User: How does this 75-residue minibinder sit on its target, a bacterial VOC family protein?

Starting design: QELDFYQRRQLRRMVKVKEYYARLVAKLAADPGSETLQKLVKFNKKRKKKVYAELLKEAEESGNPNFIAQAKALQ

Target: MHPSIDQQITFFYTQDGPKTWAFYEQVLELPLVLDQGGCRIYRVAGDAYVGFCERAGPRPTEGALFTIVTDEVDAWAENLKTLNVELTQQPQHNAEYKIYHFFAKDPNGYLIEFQKFDDPEWNRHT

This is the structural model for those sequences.
């Protein structure tokens, strides 16, 4: 048993704040919930948030996977392709994890996954 | 008869698909020459129709009159 948790935010760093913020605000159209000057925080869904903070110097982008869970995988893929966002993997099933998903990259090279669960164990909690 | 969590989730999915489609149609009306919006509206019109057909099929197969009535209300 642990003390309560109220929200979750994942922060990423970027060398180009304006370009990154425009992508999440205009291409993904996520609601901007807080602008801290050098950081902006967006609501992804419910109490889940993502933030992008400007920091100088190179940052590795490998090893992090930002996953957005949605029933609308095909619609998201079409939306991103129509807006000239390159998909690094087209929508496809993965039987091992019981998901249907694709990958794209943001302007920093961070990997974004759009995924639907086919697993009833997950759908019981949502 | 009360809806279970799956049936409620399927109704919410239909609502979200309809709302997104409506927003695209409104954006296209404000910018009718946009090829991007034309493509998105066309794709999502087909998507909306498909999602509704799946919802109605599931509702009818359930035999739950409440689920059937709510599904039909979303057409």
């Amino acid at each position: 048993m642990h003390p309560s948790i109220d929200q979750q935010i994942t922060f990423f760093y970027t060398q180009d704040g304006p370009k990154t913020w425009a992508f999440y605000e205009q291409v993904l159209e996520l609601p901007l919930v807080l602008d801290q000057g050098g950081c902006r925080i967006y609501r992804v869904a419910g109490d889940a948030y993502v933030g992008f903070c400007e920091r100088a110097g190179p940052r590795p982008t490998e090893g992090a996977l930002f996953t957005i869970v949605t029933d609308e995988v095909d619609a998201w893929a079409e939306n991103l392709k129509t807006l000239n966002v390159e998909l690094t993997q087209q929508p496809q099933h993965n039987a091992e994890y019981k998901i249907y998903h694709f990958f794209a990259k943001d302007p920093n090279g961070y990997l974004i996954e759009f995924q639907k669960f086919d697993d009833p164990e997950w759908n019981r909690h949502t | 008869q009360e809806l279970d969590f799956y049936q409620r989730r399927q109704l919410r999915r239909m609502v979200k698909v309809k709302e997104y489609y409506a927003r695209l149609v409104a954006k296209l009306a404000a910018d009718p020459g946009s090829e991007t919006l034309q493509k998105l509206v066309k794709f999502n019109k087909k998507r909306k129709k498909k999602v509704y057909a799946e919802l109605l099929k599931e509702a009818e197969e359930s035999g739950n009159p409440n689920f059937i009535a709510q599904a039909k209300a979303l057409q």

Reply: It binds through two helices in the model. On helix 1, R9, R13 and K27 form salt bridges with target D71, E72 and E29, respectively, while F5 and R12 reach the target's C-terminal tail. On helix 2, T36, L40 and F43 lie against the target helix bearing D74 to T82, and R47 pairs with target E72. All structures and outcomes here are computed, so they describe predicted interface quality without support from experiment. Each candidate is made from the best design so far, called the template.

User: What does F to A at position 43 do?

Reply: F43 rests against target D74, A75 and E78. The mutation is predicted to be harmless, and the template stays. A43 only grazes E78, but binder R47 gains contact with target A75, which may compensate.

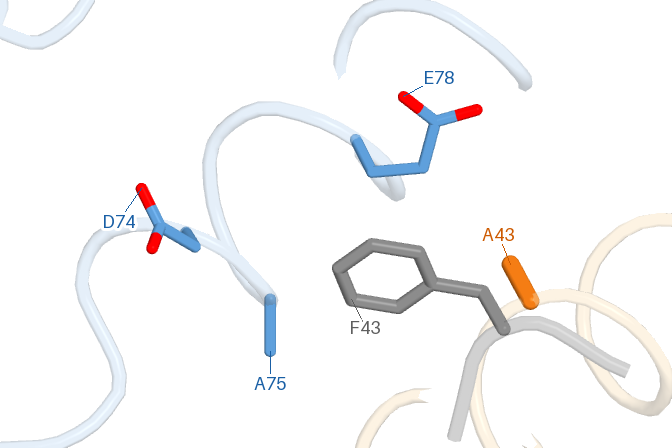
F to A at position 43 beside target D74, A75 and E78, with the old side chain gray, the new one orange and target residues blue. Here and below, any dashes link polar atoms that lie close in one sampled model; a bond that most other predictions lack is treated as absent in the text.

User: And N to Q at position 66?

Reply: N66, on helix 3, has no lasting contact with the target. Predicted binding is unchanged, as is the template. Glutamine likewise finds no partner, probably because it lies away from the interface.

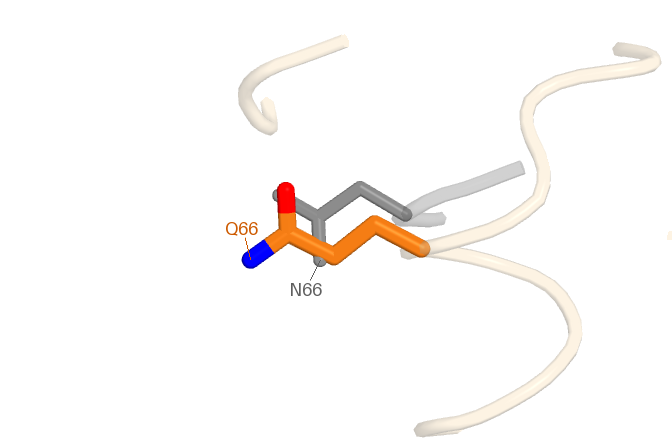
N to Q at position 66, with no target residue near enough to draw.

User: What about R to S at position 9 with Y to I at position 20?

Reply: R9 pairs with target D71, and Y20, also on helix 1, brushes target N79. This candidate underperforms in silico and is dropped. It cannot be placed reliably on the target. The lost salt bridge is a plausible cause, though either mutation could contribute.

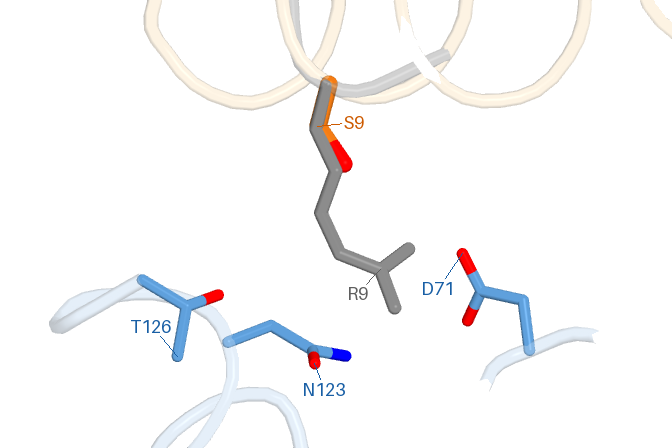
R to S at position 9, laid onto the template's pose, near target D71, N123 and T126.

User: And R to L at position 9 alone?

Reply: This replaces the same partner of target D71. It is disfavored by the calculation, and no dependable pose emerges. Leucine offers a carboxylate neither charge nor a hydrogen bond, suggesting that this position needs a polar link.

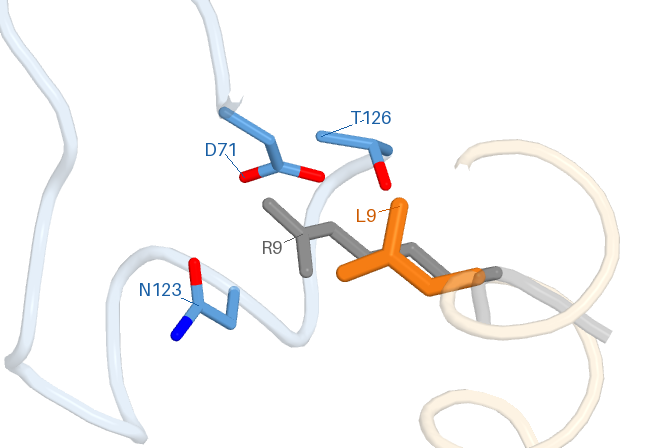
R to L at position 9, with target D71, N123 and T126.

User: How does Y to D at position 20 fare?

Reply: Y20 has only its glancing contact with target N79. Predicted binding stays about level, so the template is retained. D20 makes no steady contact, binder R13 gains packing against target E72, and binder F43 loses its contact with target D74. The tyrosine seems dispensable in this template.

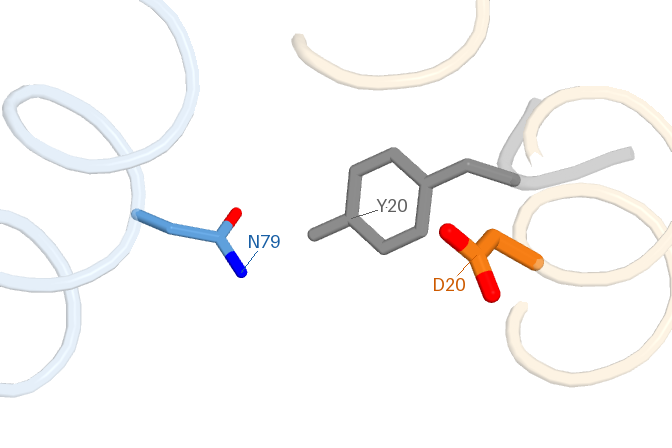
Y to D at position 20, beside target N79.

User: What about K to M at position 39?

Reply: K39, on helix 2, just reaches target T82. The mutation is predicted to be harmless but is not adopted. Methionine touches T82 just as lightly, so the charge appears to matter little here.

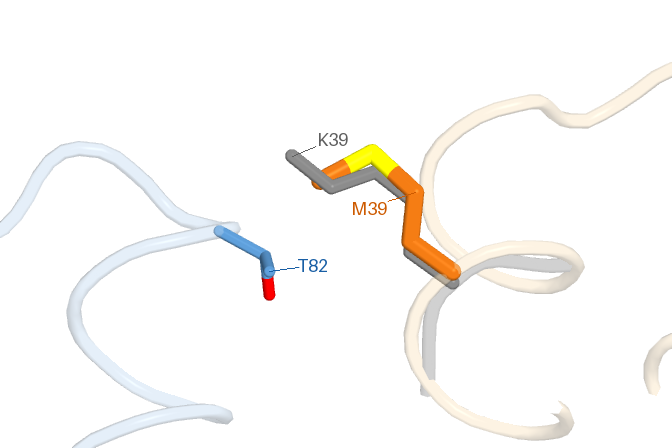
K to M at position 39, beside target T82.

User: Suppose R to S at position 12 comes with L to A at position 40?

Reply: R12 hydrogen-bonds to the backbone of target T126, and L40 nestles against target E78, N79 and T82. The pair is predicted to destabilize the complex and is set aside. The binder's placement becomes uncertain. Shorter side chains could weaken both attachments, but their effects cannot be separated.

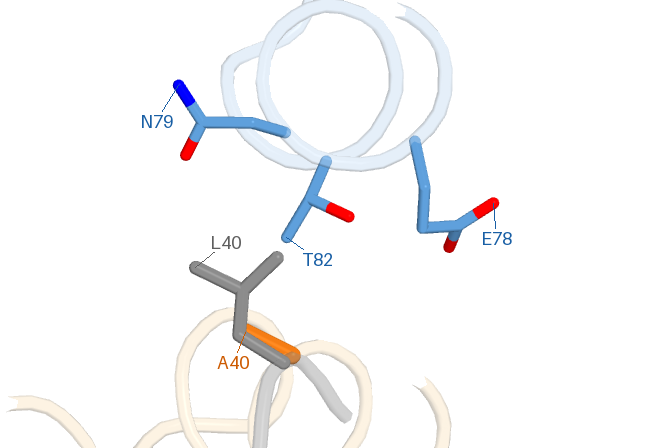
L to A at position 40, facing target E78, N79 and T82.

User: What happens with T to M at position 36?

Reply: T36 leans on target T82. The candidate performs about like the template in silico and is not carried forward. Methionine reaches both T82 and target L83, but that extra contact apparently adds little.

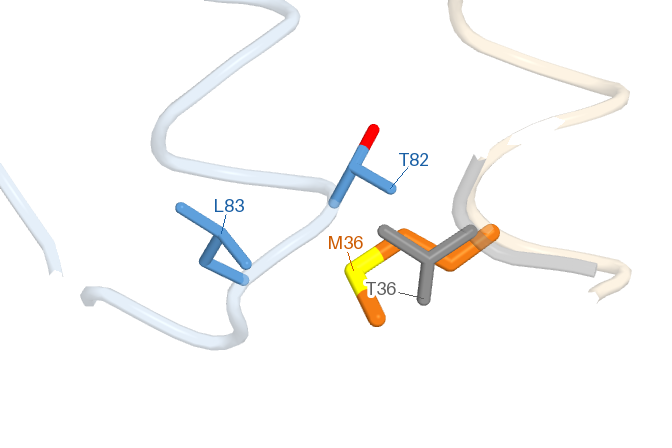
T to M at position 36, with target T82 and L83.

User: And R to Q at both positions 9 and 12?

Reply: These arginines hold target D71 and the backbone of target T126. Predicted binding is reduced, leaving the template in place. No convincing arrangement is found. Glutamine can donate hydrogen bonds, but it is shorter and neutral, which may be inadequate at either site.

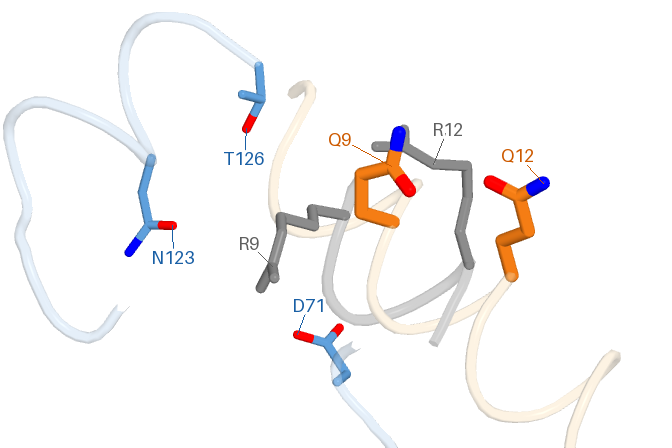
R to Q at positions 9 and 12, near target D71, N123 and T126.

User: What about F to S at position 5 with R to H at position 9?

Reply: F5 lies against target N123 and R124, while R9 bridges to target D71. This candidate outperforms the template by a wide margin in silico and replaces it. S5 has no steady contact, H9 hydrogen-bonds to D71, and binder R13 now sits near the like charge of target K116. Histidine may suit D71 geometrically where serine, leucine and glutamine do not, or releasing the target's tail may help. Neither mutation can take the credit alone.

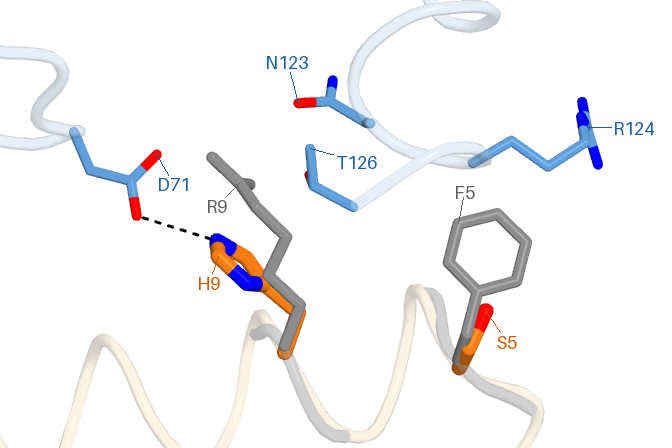
R to H at position 9 and F to S at position 5, with target D71, N123, R124 and T126.

User: What does F to N at position 43 do?

Reply: The ring covers target D74, A75 and E78. The mutation is predicted to be helpful and joins the template. N43 keeps contact with E78 and hydrogen-bonds to it. Since alanine makes little difference in the starting design, the gain probably comes from the polar partner more than from removing bulk.

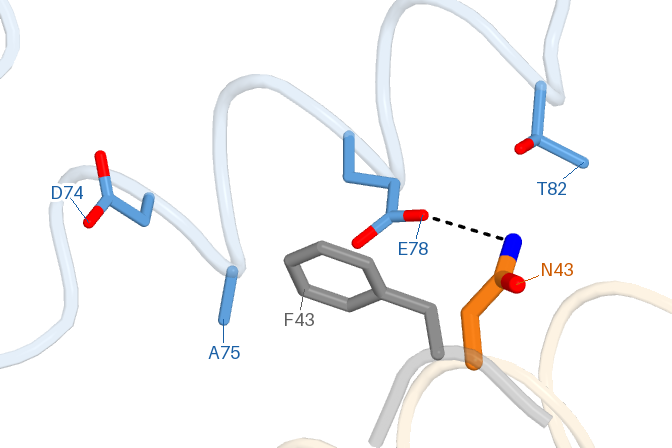
F to N at position 43, near target D74, A75, E78 and T82.

User: How about R to N at position 23 with K to Y at position 39?

Reply: R23, on helix 1, has no consistent target partner, and K39 now rests on target T82. The calculation strongly disfavors this candidate, which is discarded. It has no trustworthy pose. Losing two positive charges near an acidic surface may hurt, or tyrosine may be too bulky where flexible methionine is tolerated.

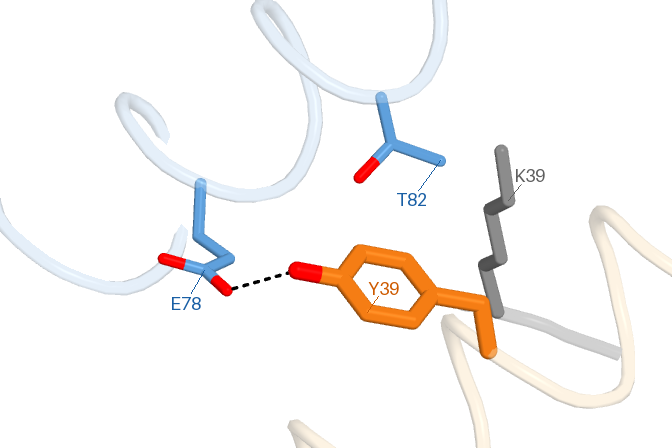
K to Y at position 39, beside target E78 and T82.

User: And R to L at position 13 with K to R at position 27?

Reply: R13 lies against target D71 and pairs with target E72, close to target K116. K27 pairs with target E29. Predicted binding is sharply reduced, and the template stands. The new contacts cannot be assigned reliably. Arginine preserves the charge at 27, making leucine the likelier culprit, though that is not isolated.

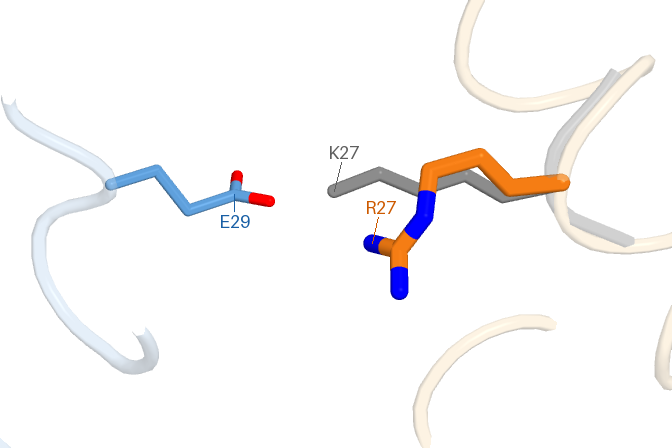
K to R at position 27, laid onto the template's pose, beside target E29.

User: What about R to F at position 13 with K to V at position 27?

Reply: The old residues supply those same bridges to target E72 and E29. The pair is predicted to be very harmful and is not kept. The binder finds no well-defined position, plausibly because hydrophobic side chains leave both carboxylates without these partners.

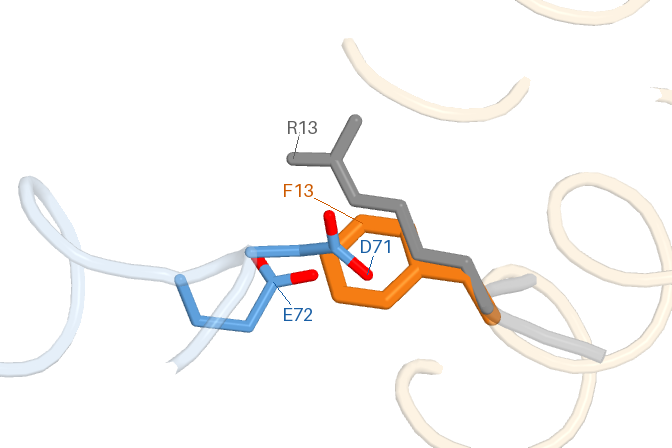
R to F at position 13, laid onto the template's pose, near target D71 and E72.

User: What follows from V to Y at position 17 with N to E at position 44?

Reply: V17, on helix 1, skims target E72, while N44, on helix 2, hydrogen-bonds to target N79. The candidate underperforms badly in silico and is dropped. Y17 presses against E72, but E44 loses the N79 bond and only grazes target A75, and binder K39 no longer rests on target T82. The lost bond and added negative charge may be responsible, though tyrosine's bulk could also shift the helices.

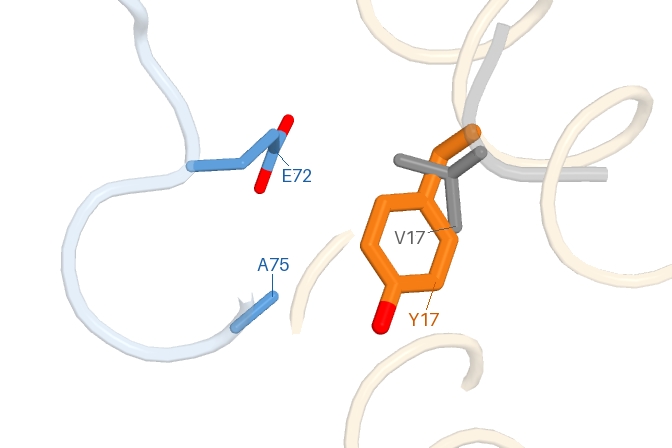
V to Y at position 17, with target E72 and A75.

User: And H to R at position 9 with K to G at position 16?

Reply: H9 hydrogen-bonds to target D71, and K16, on helix 1, has no stable target contact. The mutations are predicted to destabilize the complex greatly, so neither stays. R9 regains the D71 salt bridge and hydrogen-bonds to target N123, while binder R13 is no longer near target K116. These contacts do not explain the result. Glycine may loosen the helix, or histidine may simply fit better.

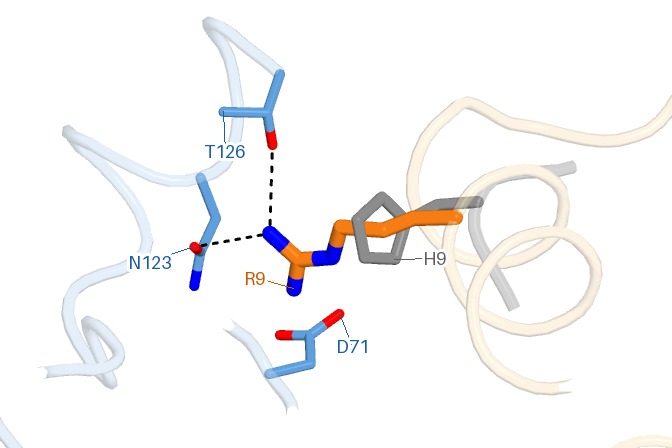
H to R at position 9, near target D71, N123 and T126.

User: What about K to Q at position 27 with N to L at position 44?

Reply: K27 pairs with target E29, and N44 bonds to target N79. Predicted binding is greatly reduced, and the template is retained. No reliable pose results. Glutamine cannot form the salt bridge, nor leucine the hydrogen bond, so either loss could matter.

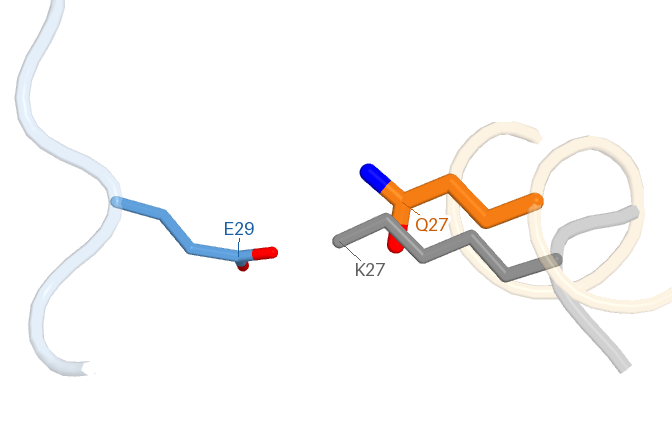
K to Q at position 27, beside target E29.

User: How does R to Y at position 47 fare?

Reply: In this template, R47 lies against target D74 and A75 and forms salt bridges with target D74 and E78. The candidate is strongly favored by the calculation and becomes the template. Y47 hydrogen-bonds to target E72 and rests against both E72 and A75. A rigid ring with a hydroxyl may fit here better than a flexible arginine, whose exposed salt bridges compete with water.

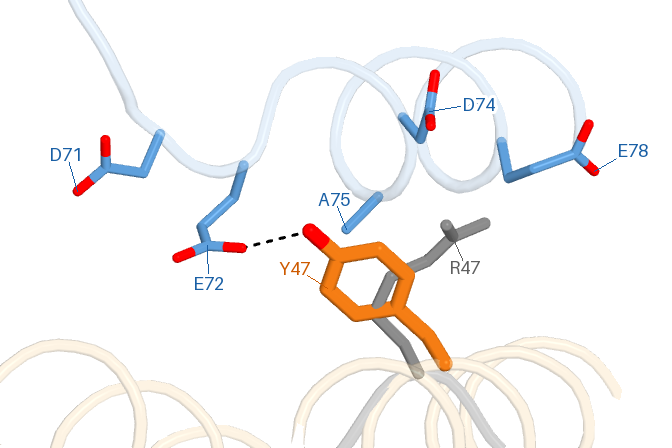
R to Y at position 47, among target D71, E72, D74, A75 and E78.

User: And R to H at position 13?

Reply: R13 lies along target D71 and E72, forming a salt bridge with the latter. The mutation is predicted to be harmful, so arginine stays. H13 still touches D71 and hydrogen-bonds to E72, but a shorter, mostly neutral side chain probably cannot replace the ion pair.

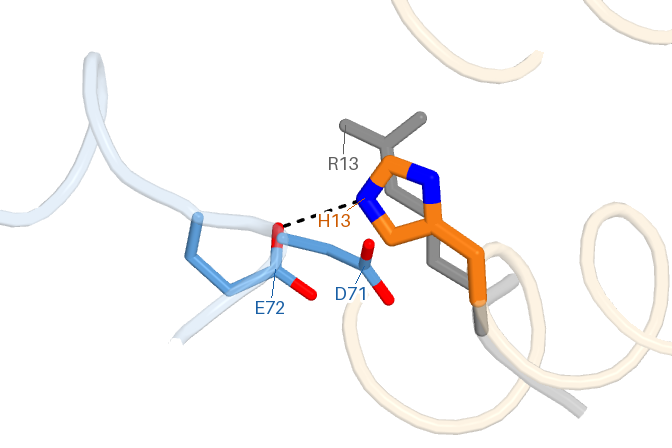
R to H at position 13, beside target D71 and E72.

User: Which design is best overall?

Reply: It combines F to S at position 5, R to H at position 9, F to N at position 43 and R to Y at position 47. It far outperforms the starting design in silico, and its interface is predicted with confidence.

Final design: QELDSYQRHQLRRMVKVKEYYARLVAKLAADPGSETLQKLVKNNKKYKKKVYAELLKEAEESGNPNFIAQAKALQ

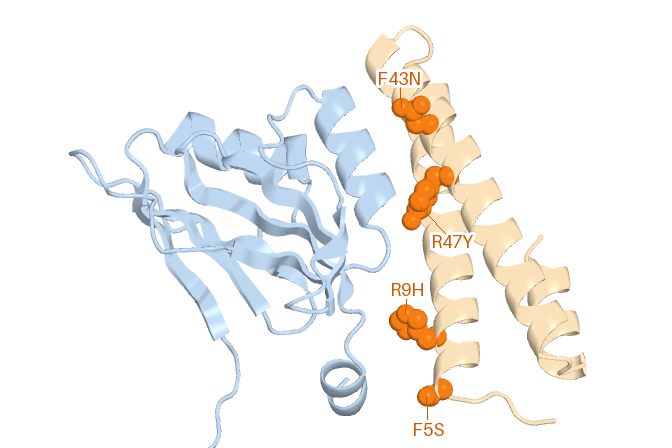
The whole final complex, with the target pale blue, the binder pale orange and side chains that differ from the start as orange spheres.

User: What does this target want from a binder?

Reply: The predictions favor positive charges and hydrogen-bond donors facing its acidic loops. On helix 1, that means histidine at 9 for target D71, alongside serine at 5, plus arginine at 13 for target E72 and lysine at 27 for target E29. Binder Y20 adds a hydrogen bond to target N79 in the final model.

On helix 2, they favor tyrosine at 47 against target E72 and A75, asparagine at 44 bonding to target N79, and binder K39 and L40 covering target T82. Asparagine is preferred at 43, although its bond to target E78 is not among the final contacts. Support for binder K27, L40 and N44 is less direct, since they change only in paired mutations.

The predictions disfavor hydrophobic replacements for the polar anchors, a shorter side chain at 13, and candidates carrying an acid at 44 or glycine within helix 1. Salt bridges alone are a poor guide: the calculation prefers one at 13, but a snug, hydrogen-bonding ring at 47.